Mutating an antibody Fv against a Caenorhabditis tropicalis RING-type domain-containing protein

The target is a RING-type domain-containing protein from Caenorhabditis tropicalis: MSSRDARSSTRRLNALRAQLEEAKMIEEEVMRENRALKDEMVRTAAELERINKKKEALLECPVCMRSFNGADQVPILLKCSHTVCGSCMVELVHMAWTKLEQKTDQVDINCPSCRCKNSNLPHPLNPWLLRKNKDVLEFFRATQ

The starting Fv, numbered sequentially along each chain, is: VH: QVQLQESGAELVRPGASVKLSCKASGYISRNDYMNWVKQRPGQGLEWIGNIHPYYGYVNYNQKFKDKATLTVDKSSNTAYIQLSSPTSEDSAVYYCTRQRNALRYWGQGTTLTVSA VL: DIQLTQSPALMSASPGEKVTMTCSASSSVYDVYWYQQKPRSSPKPWIYLTSELASGVPARFSGSGSGTSYSLTISSMEAEDAATYYCQQGTSYPLTFGGGTKLELK

Predicted starting complex, target first:
């Protein structure tokens, strides 16, 4: 082999080594990205399961422990974003009203889940005038 | 299923007090206030007021506070509206309607005619 | 008092036409309700909570809106849809109705 042929072969070998090293770096990057995506998928699946369990717990009134429905157990959305059924809202408002020294036509109640004050609720309460939790109503209708 | 049966058509002279009735049958709920709605011939709907079917609490539209008196007989599941000193302006169809979400259940309407 | 203004008061549509009528509230409400009334009949619940069709209401009906602006839409007019439609707010006393939109078949 001439010294010219030896240098030409060395140049080709170095070029192939550079191509192999680049391919290894790309493979390592793809595998790292694939593991990162798998980890994100696991975290997302765990978060979804956590959200679903919270949603299932929201299908019962926290006061009477009865399932929400479209009638007496209508899900009422409080300002604090907690939900209480219509029948329990009527009872909470009535109980608060009976404790007033001077009977007014508005009362305050505390949210039974978080104790946040919900002010200026009318007595007598008509729960059909209050904001409904449409997400709970939609879930209830979807399971029917 | 809730059904509302209203009393029959009435013809009264001006000033003669009149009492209309609405009997409910089917499921009775604390949350389902009995409402009264007025509709004059060819006109829209006006809410008169409502009454709690058990406790008898009343909410009036201020426009009708001196005209209408709402009562309930819980033993017979019958709601009443009494119109005082009727005039020709009170000639209308009077509906009882029970709220469950919207005003869901309606009676057939009672036509009141106040003669001249 | 929350006043509801319905527009138009009277409209006509041919079979197959898209129909849209509006309900404007003088102040914000949580939802509106819609009722259909035909001559010599009691009003019938038609749409609950802005967008939820009452039982038996054809899927060509839809409702939408929020705050002070609401609408009822019929995607394709049918002869039986000729009626008067009322919107109603149930957010505060006194409960109030719109003046009605009379929909006639052209």
């Amino acid at each position: 082999m001439s010294s010219r042929d030896a240098r030409s072969s060395t140049r080709r070998l170095n070029a192939l080594r550079a191509q192999l090293e680049e391919a290894k770096m790309i493979e390592e990057e793809v595998m790292r990205e694939n593991r990162a995506l798998k980890d994100e998928m696991v975290r997302t699946a765990a978060e979804l399961e956590r959200i679903n369990k919270k949603k299932e717990a929201l299908l019962e009134c926290p006061v009477c422990m009865r399932s929400f429905n479209g009638a007496d157990q209508v899900p009422i959305l409080l300002k604090c974003s907690h939900t209480v059924c219509g029948s329990c809202m009527v009872e909470l408002v009535h109980m608060a009203w009976t404790k007033l020294e001077q009977k007014t036509d508005q009362v305050d109640i505390n949210c039974p889940s978080c104790r946040c004050k919900n002010s200026n609720l009318p007595h007598p309460l008509n729960p059909w005038l209050l904001r409904k939790n449409k997400d709970v109503l939609e879930f209830f209708r979807a399971t029917q | 299923q809730v059904q509302l049966q209203e009393s029959g058509a009435e013809l009264v002279r001006p000033g003669a007090s009149v009492k209309l009735s609405c009997k409910a049958s089917g499921y009775i709920s604390r949350n389902d206030y009995m409402n009264w709605v007025k509709q004059r011939p060819g006109q829209g709907l006006e809410w008169i007021g409502n009454i709690h079917p058990y406790y008898g609490y009343v909410n009036y539209n201020q426009k009708f506070k001196d005209k209408a008196t709402l009562t309930v007989d819980k033993s017979s599941n019958t709601a009443y509206i009494q119109l005082s000193s009727p005039t020709s302006e009170d000639s209308a169809v009077y509906y009882c309607t029970r709220q469950r979400n919207a005003l869901r259940y309606w009676g057939q309407g009672t036509t009141l005619t106040v003669s001249a | 008092d929350i006043q509801l203004t319905q527009s138009p008061a009277l409209m006509s549509a041919s079979p197959g036409e898209k129909v849209t009528m509006t309900c404007s509230a003088s102040s914000s409400v949580y939802d509106v309700y819609w009722y259909q009334q035909k001559p010599r009949s009691s009003p019938k619940p038609w749409i609950y909570l802005t967008s939820e069709l009452a039982s038996g209401v054809p899927a060509r009906f839809s409702g939408s809106g929020s705050g002070t602006s609401y609408s009822l839409t019929i995607s394709s007019m049918e002869a039986e849809d000729a009626a008067t439609y009322y919107c109603q707010q149930g957010t505060s006393y006194p409960l109030t109705f719109g003046g009605g939109t009379k929909l006639e078949l052209k």

All structures and effects described here come from comparing computer predictions, and none has been measured.

The first step is heavy-chain N31R in CDR-H1. The asparagine rests against target P127 and hydrogen-bonds to the D72 backbone and, through its own backbone, to W128. Predicted affinity decreases, and the starting design remains the baseline. Arginine keeps the bond to target D72 and reaches S87, but loses P127 and W128, while heavy-chain Y27 and S29 give up their bonds to D72. The longer side chain may unsettle the loop.

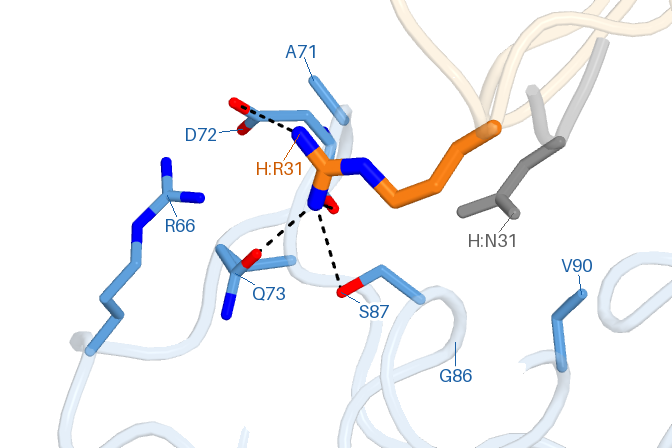
Heavy-chain N31R, with the old side chain gray, the new one orange, and target residues including D72, S87 and V90 blue. The close-ups each come from a single predicted structure, whose polar contacts are dashed; the text goes by what most predictions agree on, which may be fewer bonds.

The second step, light-chain G90P, replaces a CDR-L3 glycine that grazes target W128 and L129. The mutation is computed to be unfavorable and is dropped. Proline makes the same marginal contacts, and heavy-chain N31 gains a hydrogen bond to target S87. The contacts do not explain the loss, though proline may constrain the loop awkwardly.

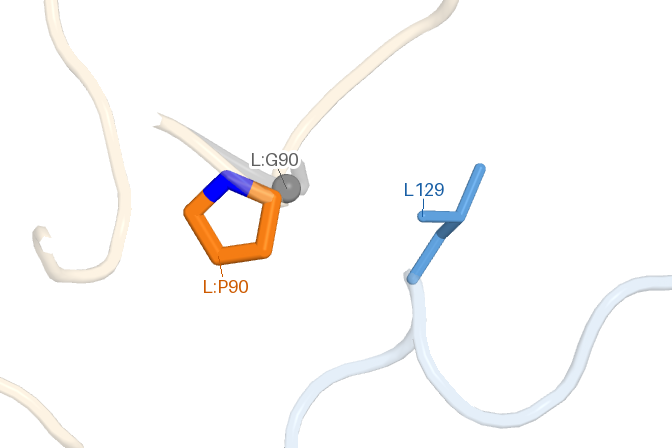
Light-chain G90P beside target L129.

The third step combines heavy-chain Y33W and H52N with light-chain G90V. Heavy-chain Y33 hydrogen-bonds to the target L125 backbone and lies against N126, heavy-chain H52 has no lasting contact, and the glycine skims target W128 and L129. Predicted binding is improved, and all three mutations enter the baseline. Tryptophan preserves the tyrosine's contacts and adds target P124, which the asparagine brushes, while valine settles against W128. Heavy-chain Y27 loses its bond to target D72. Added nonpolar packing is a plausible cause of the gain, but no single mutation can be credited.

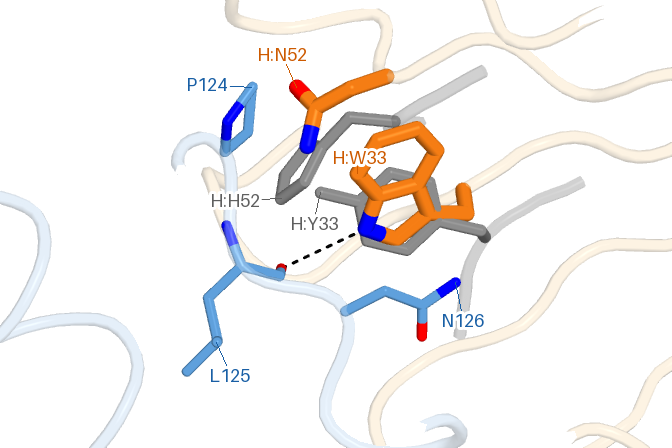
Heavy-chain Y33W and H52N with target P124, L125 and N126.

Next comes heavy-chain N50Q, at a CDR-H2 position just within reach of target N126. The mutation is predicted to weaken binding, so asparagine stays. Glutamine does form a hydrogen bond to target N126, but this may not repay the cost of accommodating a longer polar side chain.

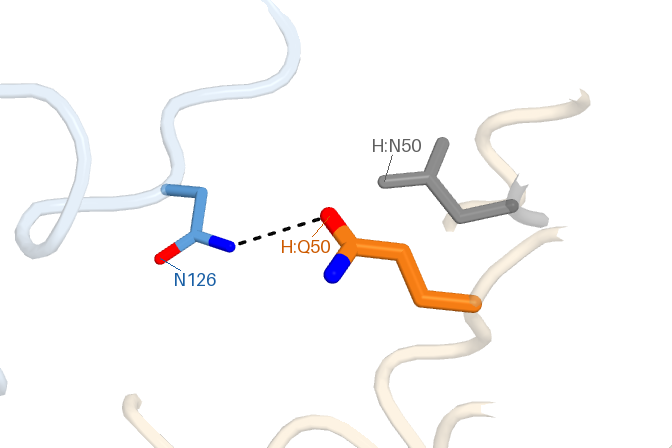
Heavy-chain N50Q near target N126.

Light-chain Y30T alters a CDR-L1 tyrosine that lies across target L129, L130 and R131 and bonds through its backbone to K134. By the model, this variant is less likely to bind, and it is set aside. Threonine holds none of those contacts. New ones appear, from heavy-chain Y57 to target H94 and H123 and from heavy-chain L103 to target W128, but apparently cannot replace the broad aromatic surface.

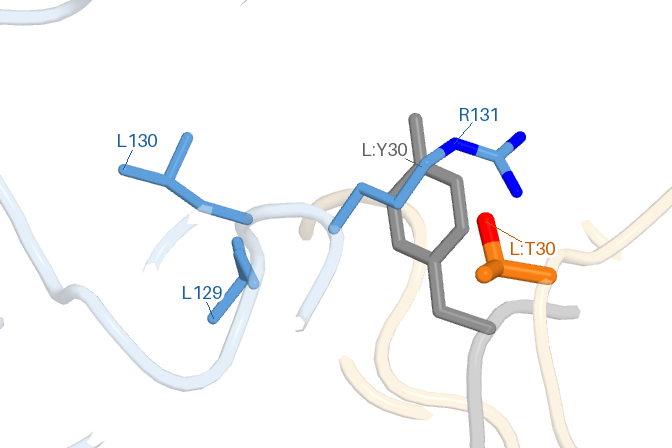
Light-chain Y30T with target L129, L130 and R131.

Heavy-chain W33H exchanges the CDR-H1 tryptophan that covers target P124 and N126 and bonds to the L125 backbone. Predicted affinity decreases sharply, and tryptophan is retained. Histidine touches only target N126. Its smaller ring probably cannot reach the backbone carbonyl that both tyrosine and tryptophan engage.

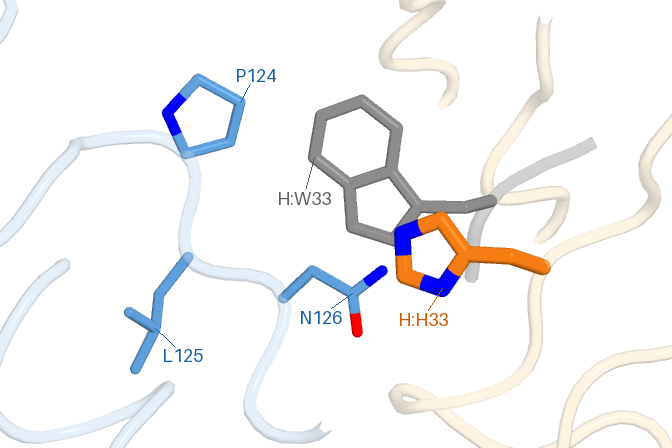
Heavy-chain W33H with target P124, L125 and N126.

The seventh step joins heavy-chain R30S and Q99K with light-chain L49F. The arginine forms a salt bridge with target E91 and leans on H94, the glutamine bonds to target N126 and contacts W128, and the leucine meets target K132. Predicted binding is greatly reduced, and the baseline stands. The model finds no reliable placement for this variant, so its contacts cannot be read and the damage cannot be assigned to one mutation.

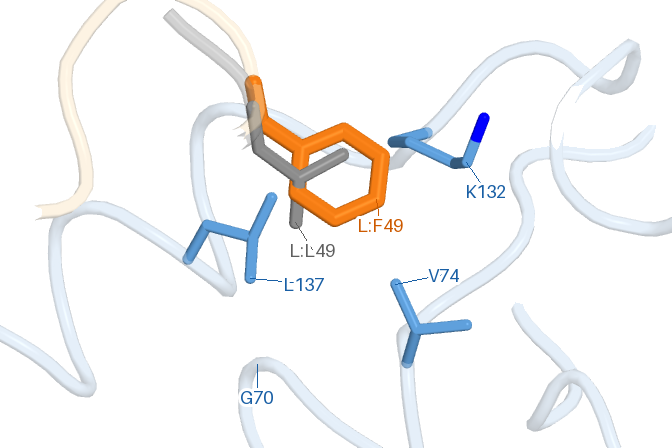
Light-chain L49F, overlaid on the baseline pose, with target G70, V74, K132 and L137.

Light-chain L49A then shortens that same CDR-L2 leucine, the neighbor of target K132. The change is computed to be unfavorable and is not kept. Alanine makes only glancing contact with target K134, although heavy-chain Y57 gains bonds to target H94 and H123, and heavy-chain L103 meets target W128. A methyl group is probably too small to replace the leucine's packing.

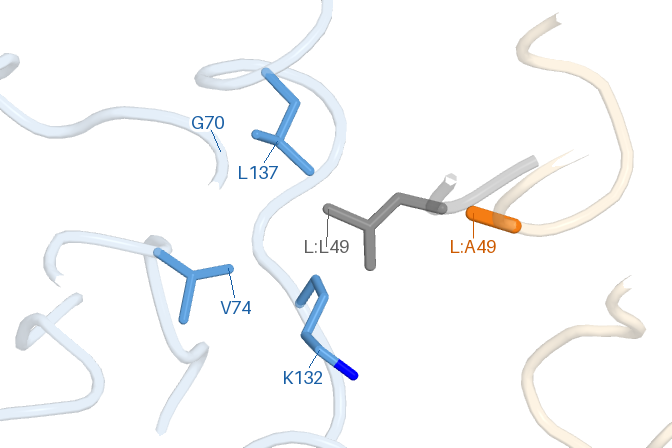
Light-chain L49A with target G70, V74, K132 and L137.

The ninth step brings together heavy-chain R30M and N35S and light-chain Y93H. The arginine engages target E91 and H94, the asparagine lies at the edge of W128, and the tyrosine bonds to N126 while resting on L129. The combination is predicted to weaken binding severely and is discarded. No dependable pose emerges. Lost polar contacts could contribute, but the three effects cannot be separated.

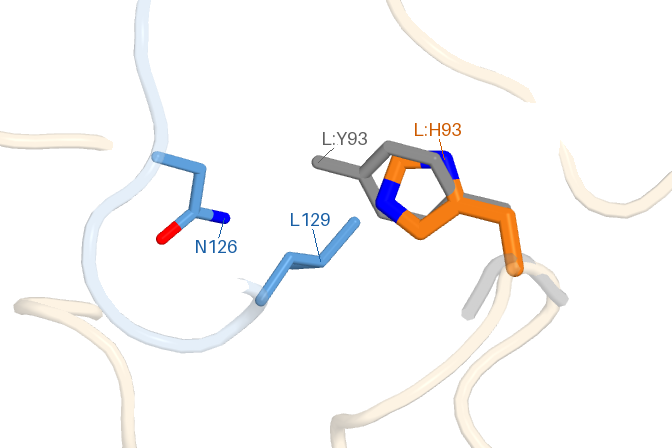
Light-chain Y93H, overlaid on the baseline pose, with target N126 and L129.

Heavy-chain R30Y changes only the arginine that pairs with target E91 and touches H94. Predicted binding is essentially unchanged, and the baseline keeps arginine. Tyrosine hydrogen-bonds to target E91 and lies along V90, E91 and H94, while other residues gain contacts with target W97, S87 and G70. The salt bridge thus seems replaceable when a hydrogen bond and wider packing take its place.

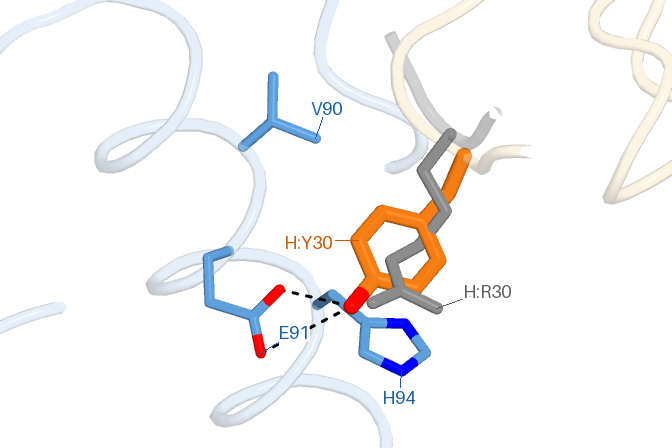
Heavy-chain R30Y with target V90, E91 and H94.

Heavy-chain Y57K replaces a CDR-H2 tyrosine resting on target P124. Predicted affinity increases, making this the new baseline. Lysine still lies against target P124, heavy-chain N52 closes in on that proline, and heavy-chain R30 adds packing with target E91 and a hydrogen bond to H94. Better seating of the loops may explain the gain. Attraction to nearby target D105 is also conceivable, though no salt bridge is seen.

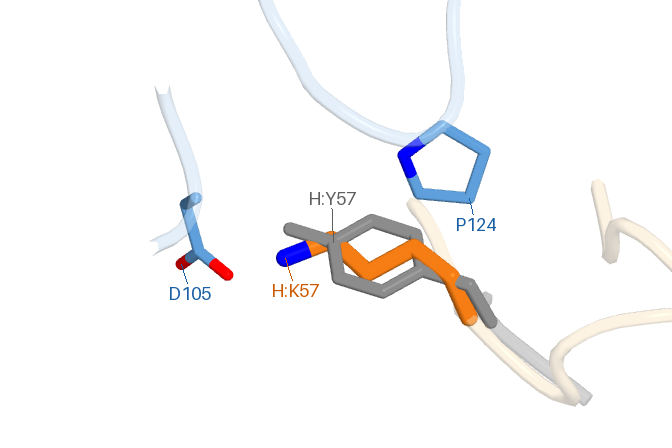
Heavy-chain Y57K with target D105 and P124.

Light-chain D31Q neutralizes a CDR-L1 aspartate that forms a salt bridge with target K134. Predicted binding is reduced, so aspartate remains. Glutamine bonds to the target W128 backbone instead, and contacts with target V74 and G70 appear elsewhere. However, light-chain Y30 loses its bond to target K134, and heavy-chain R30 loses its newly added contacts. The negative charge probably helps hold this loop against the lysine.

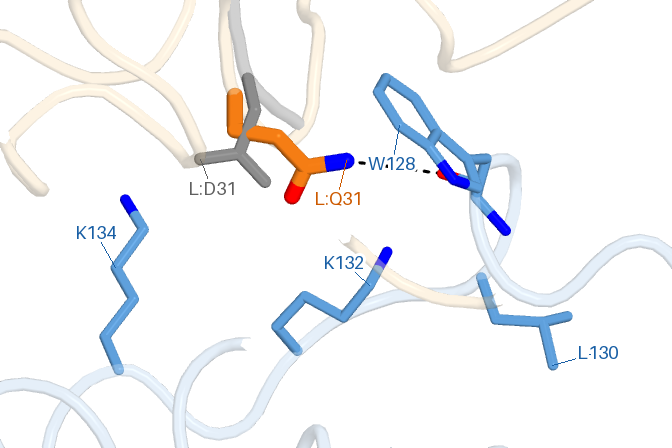
Light-chain D31Q with target W128, L130, K132 and K134.

Light-chain S51Y enlarges a CDR-L2 serine that only brushes target R141. Predicted affinity stays about level, and the mutation is not adopted. The ring lies against target R141, but this contact seems to add little, perhaps because it is exposed to solvent.

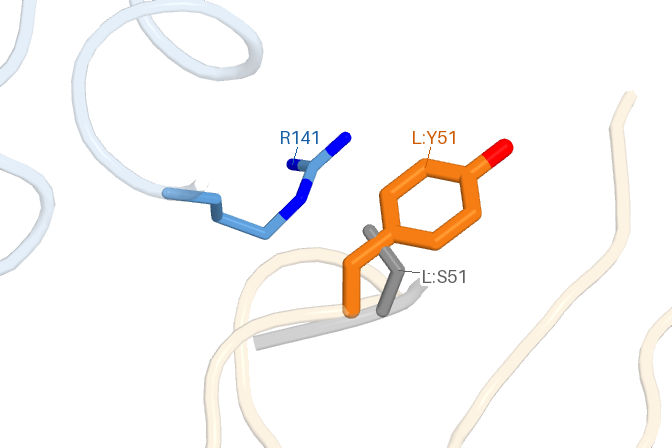
Light-chain S51Y beside target R141.

Light-chain Y30F removes the hydroxyl from the tyrosine that contacts target L130 and R131 and bonds through its backbone to K134. The change is computed to be roughly neutral, and tyrosine stays. Phenylalanine keeps those contacts and adds target L129, while heavy-chain R30 loses its extra contacts with target E91 and H94. Taken with the threonine result, this suggests that the ring matters more than the hydroxyl.

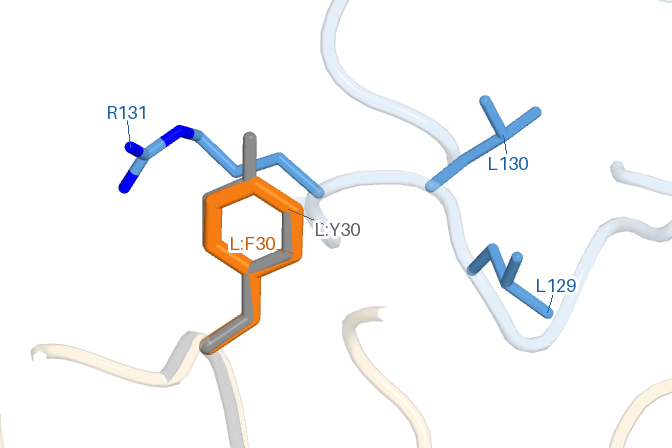
Light-chain Y30F with target L129, L130 and R131.

Heavy-chain R104E reverses the charge of a CDR-H3 residue that has no persistent target contact. The mutation is predicted to strengthen binding and joins the baseline. Glutamate lies against target W128, to which the heavy-chain A102 backbone now hydrogen-bonds. Heavy-chain Y55 reaches target W97 and light-chain Y30 reaches target L129, though heavy-chain R30 sheds its extra contacts. CDR-H3 may fit better around the tryptophan, and the negative charge may suit a surface bearing several basic residues.

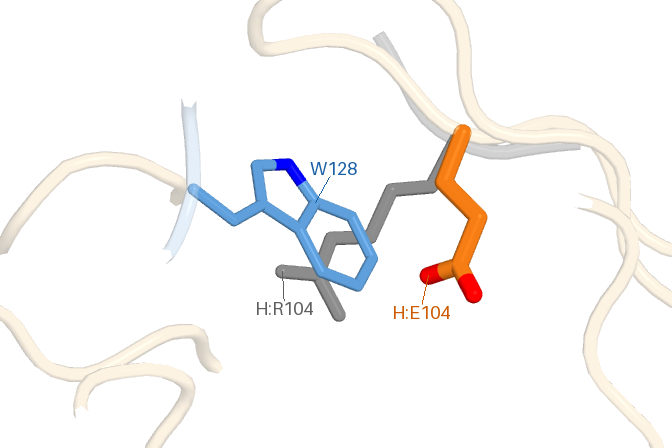
Heavy-chain R104E beside target W128.

The best design carries heavy-chain Y33W, H52N, Y57K and R104E with light-chain G90V. Its interface is modelled with confidence, and its predicted binding is greatly improved over the start.

Its sequence is: VH: QVQLQESGAELVRPGASVKLSCKASGYISRNDWMNWVKQRPGQGLEWIGNINPYYGKVNYNQKFKDKATLTVDKSSNTAYIQLSSPTSEDSAVYYCTRQRNALEYWGQGTTLTVSA VL: DIQLTQSPALMSASPGEKVTMTCSASSSVYDVYWYQQKPRSSPKPWIYLTSELASGVPARFSGSGSGTSYSLTISSMEAEDAATYYCQQVTSYPLTFGGGTKLELK

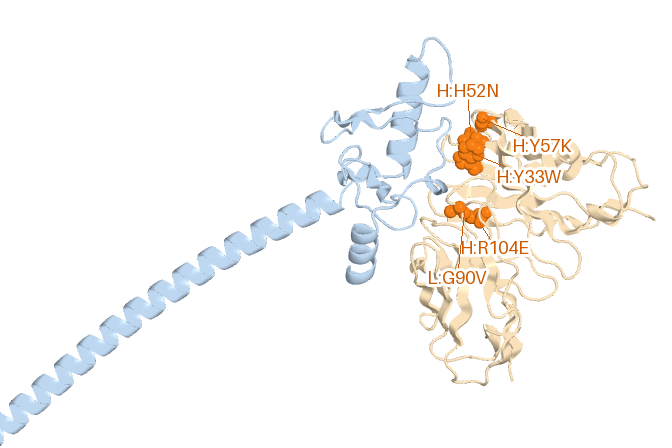
The final complex, with the target pale blue, the binder pale orange, and side chains that differ from the start as orange spheres.

The predictions favor a binder that encloses the target stretch from P124 to K134. Target W128 is surrounded by heavy-chain Q99, N101, A102 and E104 and light-chain Y33, V90 and L95, while target N126 bonds to heavy-chain Q99 and light-chain Y93. Heavy-chain position 33 calls for a large aromatic residue able to bond to the target L125 backbone. Lysine is preferred to tyrosine at heavy-chain 57, and glutamate to arginine at heavy-chain 104. On the light chain, the model favors an aromatic ring at 30, an acid at 31 facing target K134, and leucine's bulk at 49.

There is more latitude at heavy-chain 30 and light-chain 51, which both accept tyrosine. The predictions argue against shrinking the main packing residues, neutralizing light-chain D31, placing proline at light-chain 90, or introducing arginine at heavy-chain 31 or glutamine at heavy-chain 50. An added hydrogen bond does not by itself ensure higher predicted affinity.